# Mutating a minibinder against a DUF4332 domain-containing protein

The surface that this 94-residue minibinder covers on its target, a bacterial DUF4332 domain-containing protein, is a patchwork of helices and loops. It is rich in lysine and arginine, with several glutamines, a couple of glutamates and a few nonpolar side chains among them.

Target sequence: MAKLSKIEGIGDSFAEKLKGAGITTIEKLLAEGATSQGRKEIAKKSKISEKLISKWVHHADLFRIKGIAGQKAELLEASGVDSVKTLAKSKPESLYTSMLQMNEKKNLVQRVPGMVQIQRWVETARKMPSVVK

Starting binder: GEEDEDYLDEDDKEDIYDILTDANDVDLEDAYDMMDYDEKREVYRAARKDYREYKKKKTRKAKRKVYEKLFDKLVKAVRKWIRRMEKKGKFKSQ

Modelled complex:
């Protein structure tokens, strides 16, 4: 079970609010936030905006792929990939180019993932069920 | 105790794995996944001080200052394990 702090942007204050809503792990955030209604309920209980909850649920979805950490999930999101479903549809070469360009601008990761890693992520994503609705 | 200092929980194993992915070398990822707990602990020991310093940093900028040394030590430790296992016929690099 992964701690919420693995998500970039969830510090102690947000983690405390999510704990009050019964959400202490990434797996639980994803499971309960998989639907729009679930995200609304989490936002209501935690007093955190639905926009932030949705962002973090999508990052939790990406974390289902081993090797995608908080900073890499941010870079993927900035490159137009915010879910495993979208990642599965990505062309690795185009995604790599987009990630290089975006990291040049935003400096989100120390090292941009290479083509072999991205190909592996896309292949893994293609075999996984879509979770976030 | 020394065991307390060297204890490697699931979060630390995941964080070290995530750092290793930055090498863009799937052999390192596969090797780390094949390691047992004691082997993963030896990788951690090789970079213990730098890893602890990295984990103390709260900002991306501060982590960047200590990252490269940590990364190099972790990669070197995993590659040393790979060489040993290849000699034993227990690992095949891609």
């Amino acid at each position: 079970m992964a701690k919420l702090s693995k998500i970039e942007g969830i510090g102690d204050s947000f983690a405390e609010k999510l704990k009050g809503a019964g959400i202490t792990t990434i797996e639980k955030l994803l499971a309960e936030g998989a639907t729009s209604q679930g995200r609304k309920e989490i936002a209501k209980k935690s007093k955190i905006s639905e926009k932030l909850i949705s962002k973090w649920v999508h990052h939790a979805d990406l974390f289902r792929i081993k090797g995608i950490a908080g900073q890499k999930a941010e870079l993927l999101e900035a490159s137009g990939v915010d879910s495993v479903k979208t990642l599965a549809k990505s062309k690795p070469e185009s995604l790599y180019t987009s990630m290089l360009q975006m990291n040049e601008k935003k400096n989100l990761v120390q090292r941009v993932p290479g083509m072999v890693q991205i190909q592996r992520w896309v292949e893994t994503a293609r075999k996984m069920p879509s979770v976030v609705k | 105790g020394e065991e307390d200092e060297d204890y490697l929980d699931e979060d630390d194993k995941e964080d070290i794995y995530d750092i290793l992915t930055d090498a863009n070398d799937v052999d390192l990822e596969d090797a780390y996944d094949m390691m047992d707990y004691d082997e993963k602990r030896e990788v951690y020991r090789a970079a213990r001080k730098d890893y602890r310093e990295y984990k103390k940093k709260k900002t991306r900028k501060a982590k960047r200052k200590v990252y490269e040394k940590l990364f190099d030590k972790l990669v070197k430790a995993v590659r040393k394990w790979i060489r040993r296992m290849e000699k034993k016929g227990k690992f095949k690099s891609q």

The binder's helix 2 runs past target Lys6, Lys66 and Lys72. The following loop and helix 3 meet the target between Gly114 and Arg120, while helix 5 lies against the target loop carrying Gln110 and Arg111.

All structures and changes in binding here are computed, not measured. Each variant is compared with the parent sequence, meaning the best design up to that point, and a mutation carries forward only if it improves on that parent.

## Asp22→Asn

Binder Asp22, in helix 2, forms a salt bridge with target Lys72 and rests against Arg111. The likely effect of Asp22→Asn is that predicted binding gets neither stronger nor weaker. The amide hydrogen-bonds to Lys72 and still touches Arg111, so a neutral polar group seems able to stand in for the charge. Asp22 stays.

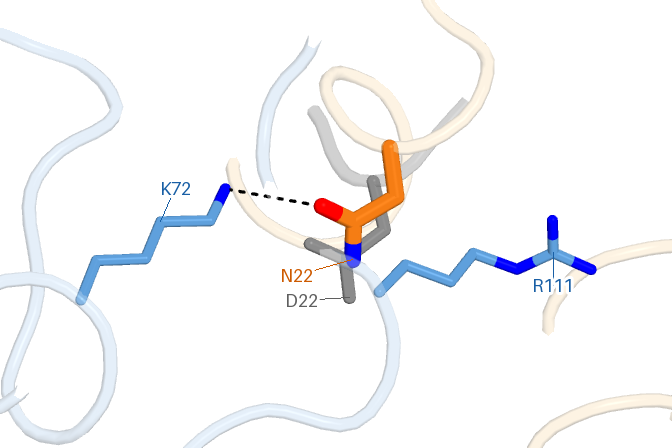
Asp22→Asn beside target Lys72 and Arg111, with the old side chain in gray, the new one in orange and target residues in blue. Dashes in these pictures mark polar contacts in a single prediction; some don't hold up in repeat predictions, and the text doesn't count them.

## Asp18→Asn

One turn earlier, binder Asp18 touches target Ala69 and makes a backbone hydrogen bond to Lys72. What Asp18→Asn produces in the model is tighter binding. Asn18 keeps the Ala69 contact without the hydrogen bond, and binder Arg64 settles against target Gln110. These small shifts do not clearly explain the gain. Asn18 joins the parent sequence.

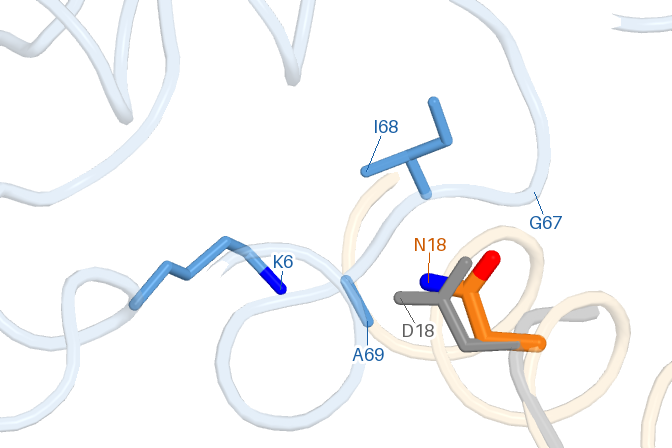
Asp18→Asn with target Lys6, Gly67, Ile68 and Ala69.

## Asp30→Pro

In helix 3, binder Asp30 pairs with target Arg120. Asp30→Pro is predicted to leave the binder holding the target about as tightly. Proline makes no lasting contact, but binder Val26 gains a backbone hydrogen bond to Arg120, which may help offset the missing salt bridge. The parent keeps Asp30.

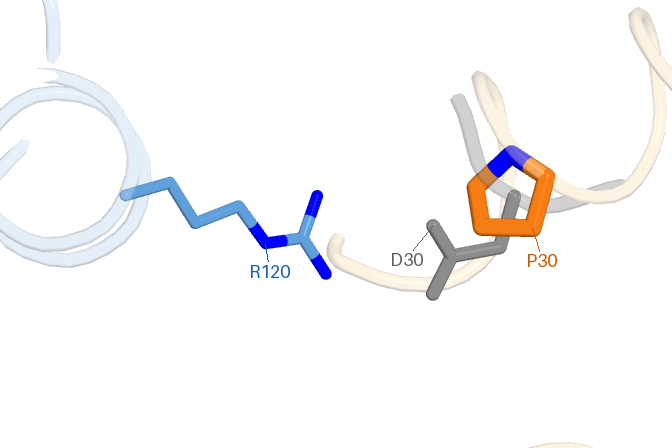
Asp30→Pro with target Arg120.

## Glu29→Thr

Binder Glu29, also in helix 3, hydrogen-bonds to target Gln117. The Glu29→Thr variant is expected to bind far more strongly. Thr29 only grazes Gln117, while helix 2 gains contacts: binder Asp11 pairs with target Lys6, and Asn18 reaches target Gly67 and Lys72. Some hydrogen bonds elsewhere disappear, but the shorter side chain may let the binder seat better overall. Thr29 is carried forward alongside Asn18.

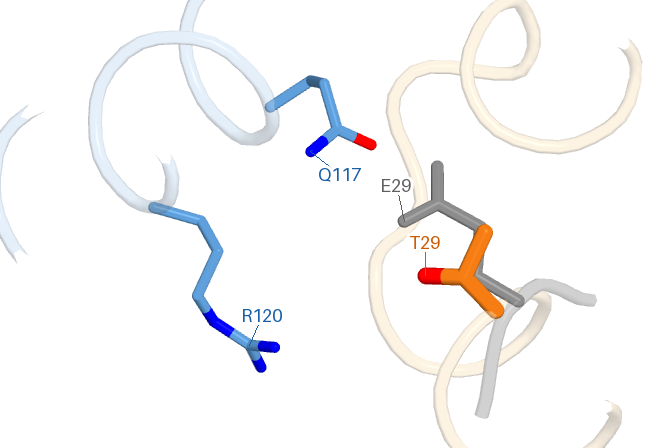
Glu29→Thr with target Gln117 and Arg120.

## Gln94→Trp

Gln94, the binder's C-terminal residue, hardly reaches target Arg120. The predicted effect of Gln94→Trp is that binding gets weaker. Tryptophan lies against target Val116, but binder Asn24 loses its hydrogen bond to the backbone of target Gln117. The bulky ring perhaps disturbs the loop that already occupies this patch, and the mutation is dropped.

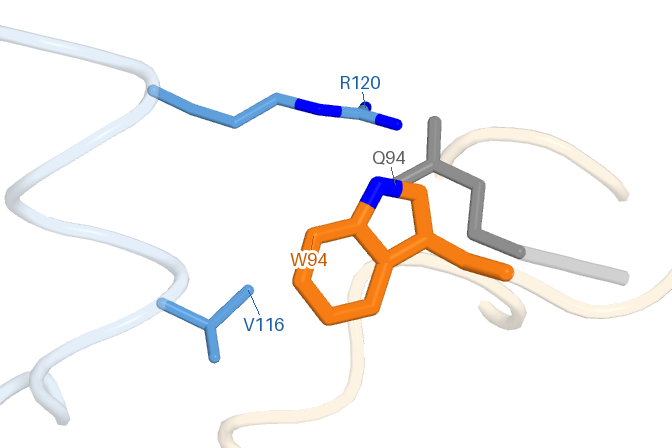
Gln94→Trp with target Val116 and Arg120.

## Val26→Gln

Binder Val26, in helix 3, nestles against target Val116 and Arg120. What Val26→Gln produces is much weaker computed binding. Glutamine touches Arg120 and hydrogen-bonds to it, but gives up Val116, and binder Asn24 loses its bond to that residue's backbone. A new polar interaction is apparently a poor trade for a snug nonpolar fit.

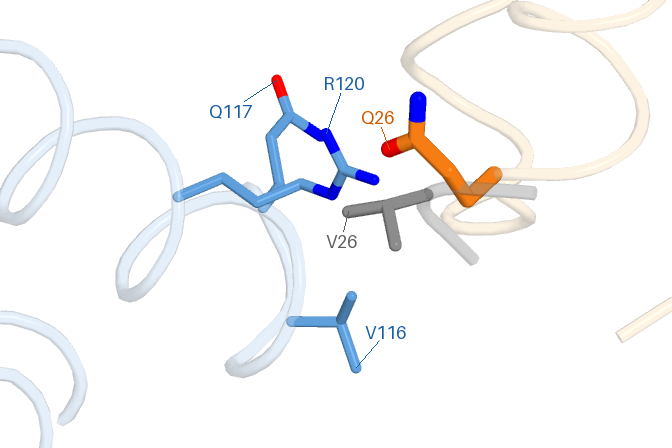
Val26→Gln with target Val116, Gln117 and Arg120.

## Val26→Asp

The parent sequence still has Val26 against target Val116 and Arg120. In the model, Val26→Asp leaves the binder holding the target far less tightly. Aspartate makes a salt bridge with Arg120, yet the Val116 contact vanishes again. Both polar replacements share that loss, which suggests that hydrophobic packing matters more here than matching the nearby charge. Val26 stays.

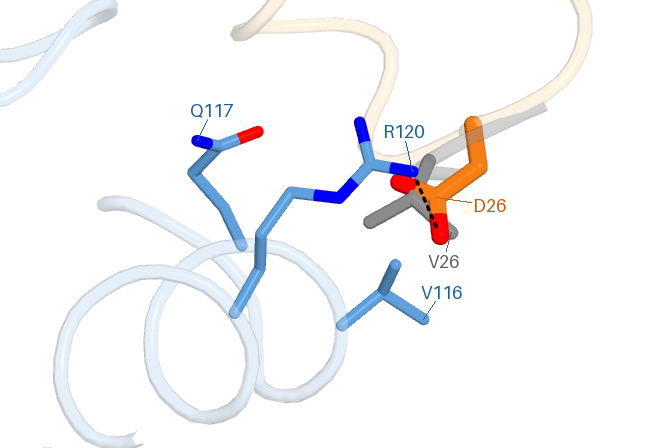
Val26→Asp with target Val116, Gln117 and Arg120.

## Arg64→Glu

On helix 5, binder Arg64 leans on target Gln110. The Arg64→Glu variant is predicted to bind less strongly. Glutamate still touches Gln110, but over on helix 2, binder Asn18 and Thr21 lose their hydrogen bonds to target Lys72. The cost of reversing the charge may therefore be indirect, and an extra acid does not automatically suit a basic surface.

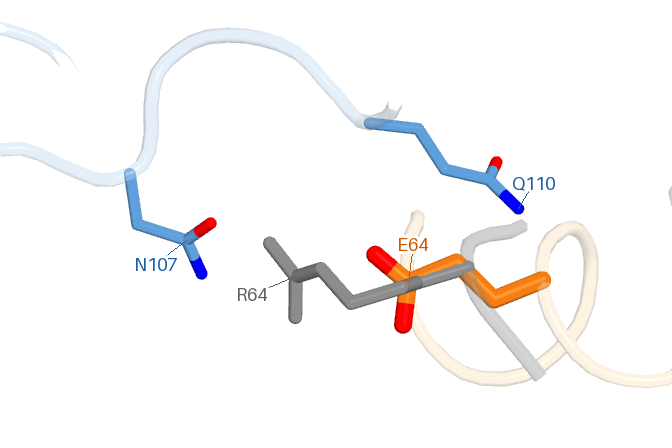
Arg64→Glu with target Asn107 and Gln110.

## Asp30→Met

Binder Asp30 keeps its salt bridge to target Arg120 in the current parent. The expected effect of Asp30→Met is that binding gets weaker. Methionine finds no stable partner, and binder Thr21 and Asn24 lose contacts with target Gln117. Proline also removes the bridge, without a penalty in the earlier parent, so the lost charge pair is unlikely to be the whole explanation.

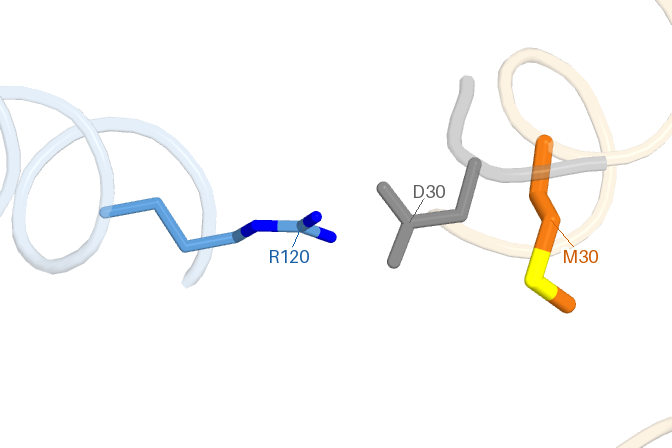
Asp30→Met with target Arg120.

## Tyr17→Asp

Binder Tyr17, in helix 2, covers the target loop at Lys66 and Gly67. What Tyr17→Asp produces is a large drop in predicted binding. Aspartate scarcely reaches either residue, and binder Thr21 loses its hydrogen bond to target Lys72. A broad ring can lie over glycine backbone and a lysine's hydrocarbon stem, which a short carboxylate probably cannot imitate.

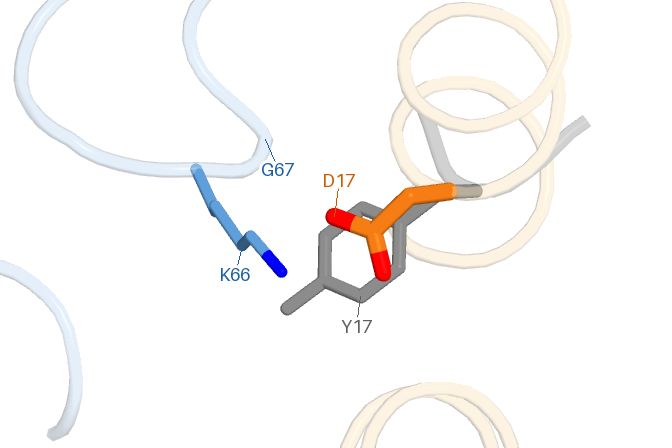
Tyr17→Asp with target Lys66 and Gly67.

## Thr21→Gln

From helix 2, binder Thr21 hydrogen-bonds to target Lys72 and touches Gln117. Thr21→Gln is expected to leave the binder attached less tightly. Glutamine keeps the Gln117 contact but bonds to the backbone of target Gly67 in place of Lys72, while binder Asn18 loses its hold on both Gly67 and Lys72. The longer side chain seems to compete with its own neighbor.

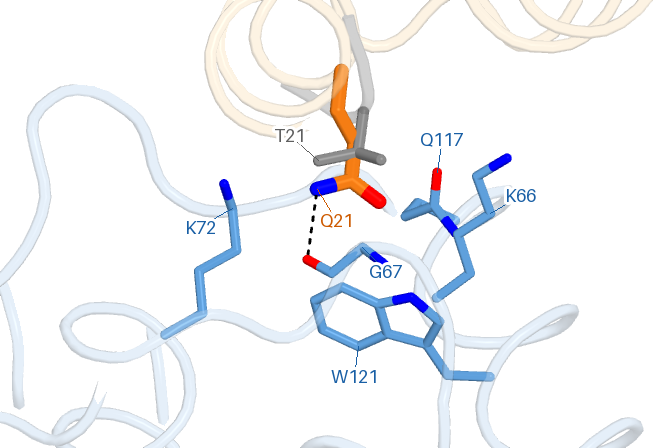
Thr21→Gln with target Lys66, Gly67, Lys72, Gln117 and Trp121.

## Tyr67→Ser

Binder Tyr67, in helix 5, lies across target Gln110 and Arg111. The Tyr67→Ser variant is computed to bind far less strongly. Serine hydrogen-bonds to Gln110, but the ring's packing is gone and contacts rearrange around binder Asn18, Thr21 and Asn24. A small hydroxyl probably cannot replace the surface that tyrosine buries against this loop.

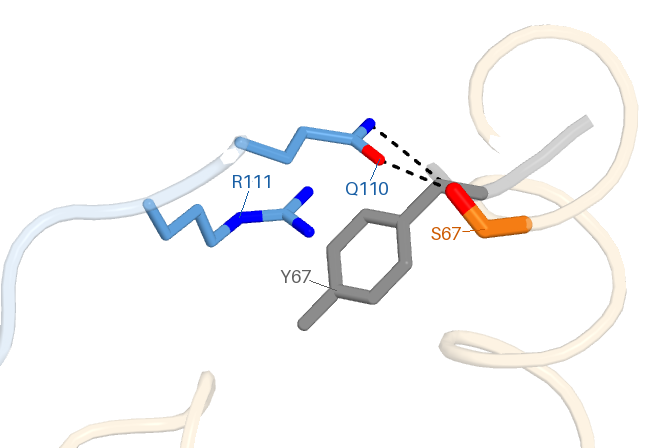
Tyr67→Ser with target Gln110 and Arg111.

## Lys63→Leu

Binder Lys63, also in helix 5, only brushes target Gln110. The modelled effect of Lys63→Leu is that binding gets much weaker. Leucine makes equally little contact, but the whole binder shifts on the target and its Val26 comes away from target Val116. That separation echoes the Val26 variants, although the local contacts do not explain why the binder moves.

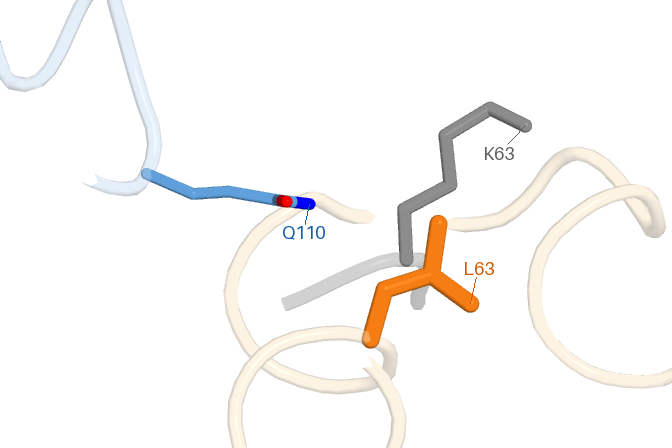
Lys63→Leu with target Gln110.

## Asp30→Glu

This mutation lengthens binder Asp30, the partner of target Arg120, by one methylene. What Asp30→Glu produces is weaker predicted binding. The salt bridge survives, but binder Asp11 and Glu14 both lose theirs with target Lys6. Across proline, methionine and glutamate, the outcome does not track the Arg120 pairing, so this position may act through how the rest of the binder sits.

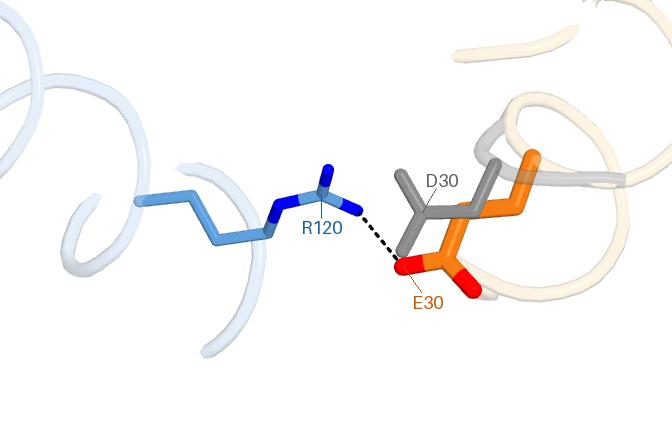
Asp30→Glu with target Arg120.

## Tyr67→Asn

Binder Tyr67 still spans target Gln110 and Arg111 in the parent sequence. By the prediction, Tyr67→Asn leaves the binder gripping the target less tightly. Asparagine touches only Gln110, and several distant contacts lapse, including that of binder Asp11 with target Lys6. The penalty is smaller than with serine, consistent with a position that rewards side-chain packing.

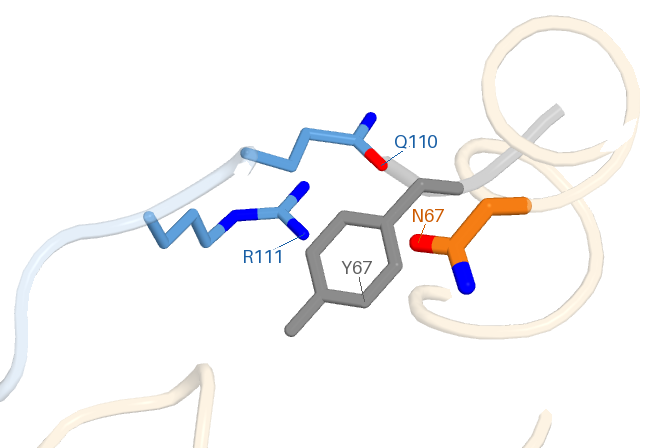
Tyr67→Asn with target Gln110 and Arg111.

## Asn24→Phe

Binder Asn24, in the loop between helices 2 and 3, touches target Gly114 and Val116 and hydrogen-bonds to the backbone of Met115, Val116 and Gln117. The Asn24→Phe variant is expected to bind less strongly. Phenylalanine retains only the Gly114 contact. The small amide probably caps exposed backbone at the start of this target helix, a job that a phenyl ring cannot do.

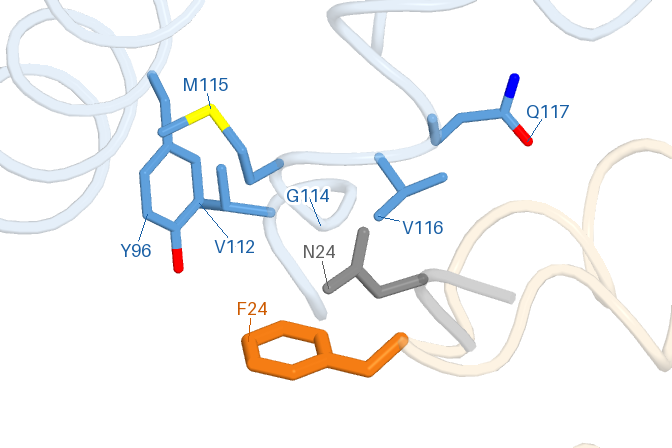
Asn24→Phe with target Tyr96, Val112, Gly114, Met115, Val116 and Gln117.

## Lys57→Tyr

Binder Lys57 sits in the loop before helix 5 and has no persistent contact with the target. The predicted effect of Lys57→Tyr is that binding gets stronger. Tyrosine has no lasting contact either, but nearby binder Arg60 now rests on target Leu108 and gains a backbone hydrogen bond to Gln110. The benefit may come from repositioning the start of helix 5. Tyr57 joins the parent sequence.

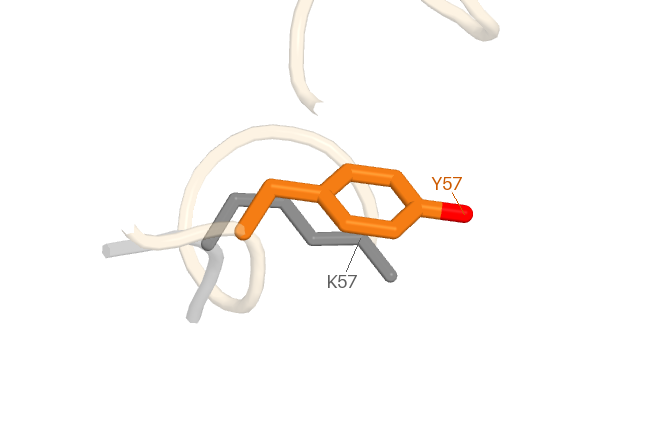
Lys57→Tyr, with no target residue near enough to be drawn.

## Phe71→Ile

Farther along helix 5, binder Phe71 sits against target Arg111. What Phe71→Ile produces is essentially unaltered computed binding. Isoleucine keeps the contact, while binder Asp22 gains a backbone hydrogen bond to that arginine and binder Tyr67 slips off it. A branched hydrophobic side chain seems to serve about as well as the ring. Phe71 stays.

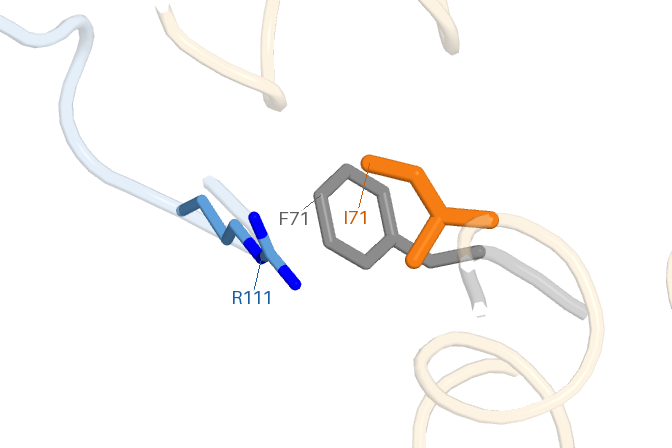
Phe71→Ile with target Arg111.

## Asp18→Asn/Glu29→Thr/Lys57→Tyr

The best design overall is Asp18→Asn/Glu29→Thr/Lys57→Tyr. It is predicted to bind far more strongly than the starting binder, and its interface is modelled with confidence.

Final binder: GEEDEDYLDEDDKEDIYNILTDANDVDLTDAYDMMDYDEKREVYRAARKDYREYKKYKTRKAKRKVYEKLFDKLVKAVRKWIRRMEKKGKFKSQ

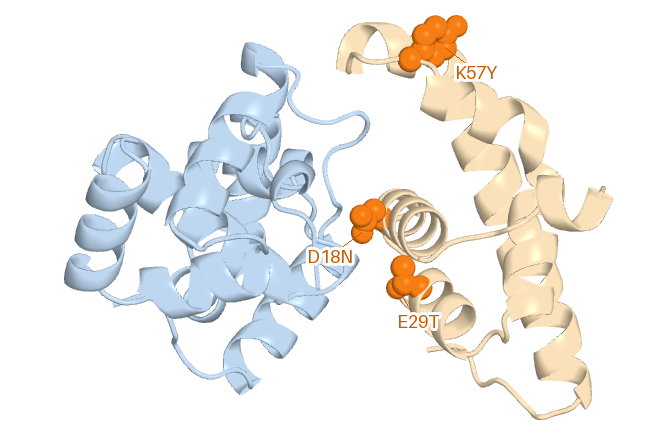
The final complex, with the target in pale blue, the binder in pale orange and the side chains of Asp18→Asn/Glu29→Thr/Lys57→Tyr as orange spheres.

## What this target wants from a binder

Although the surface is basic, the predictions favor packing at three binder positions. These are an aromatic ring at 17 over target Lys66 and Gly67, a compact hydrophobic residue at 26 against target Val116, and a large ring at 67 along the target's Gln110 loop. Position 71 accepts either phenylalanine or isoleucine against target Arg111.

Between these anchors, the models favor short polar side chains: binder Asn24 for the target backbone from Met115 to Gln117, and binder Asn18 and Thr21 near target Lys72. Binder position 22 takes aspartate or asparagine. At 30, aspartate does better than glutamate or methionine, while proline ties with it in an earlier parent. Threonine at 29 and tyrosine at 57 are preferred despite making little or no contact, apparently because they help other residues engage.

The predictions argue against trading the packing anchors for hydrogen bonds or salt bridges, adding bulk at binder positions 21, 24 or 94, and putting leucine at 63 or glutamate at 64. Existing binder acids do pair with target lysines and arginines, but every added negative charge tested lowers predicted binding, and two of the three retained mutations remove one.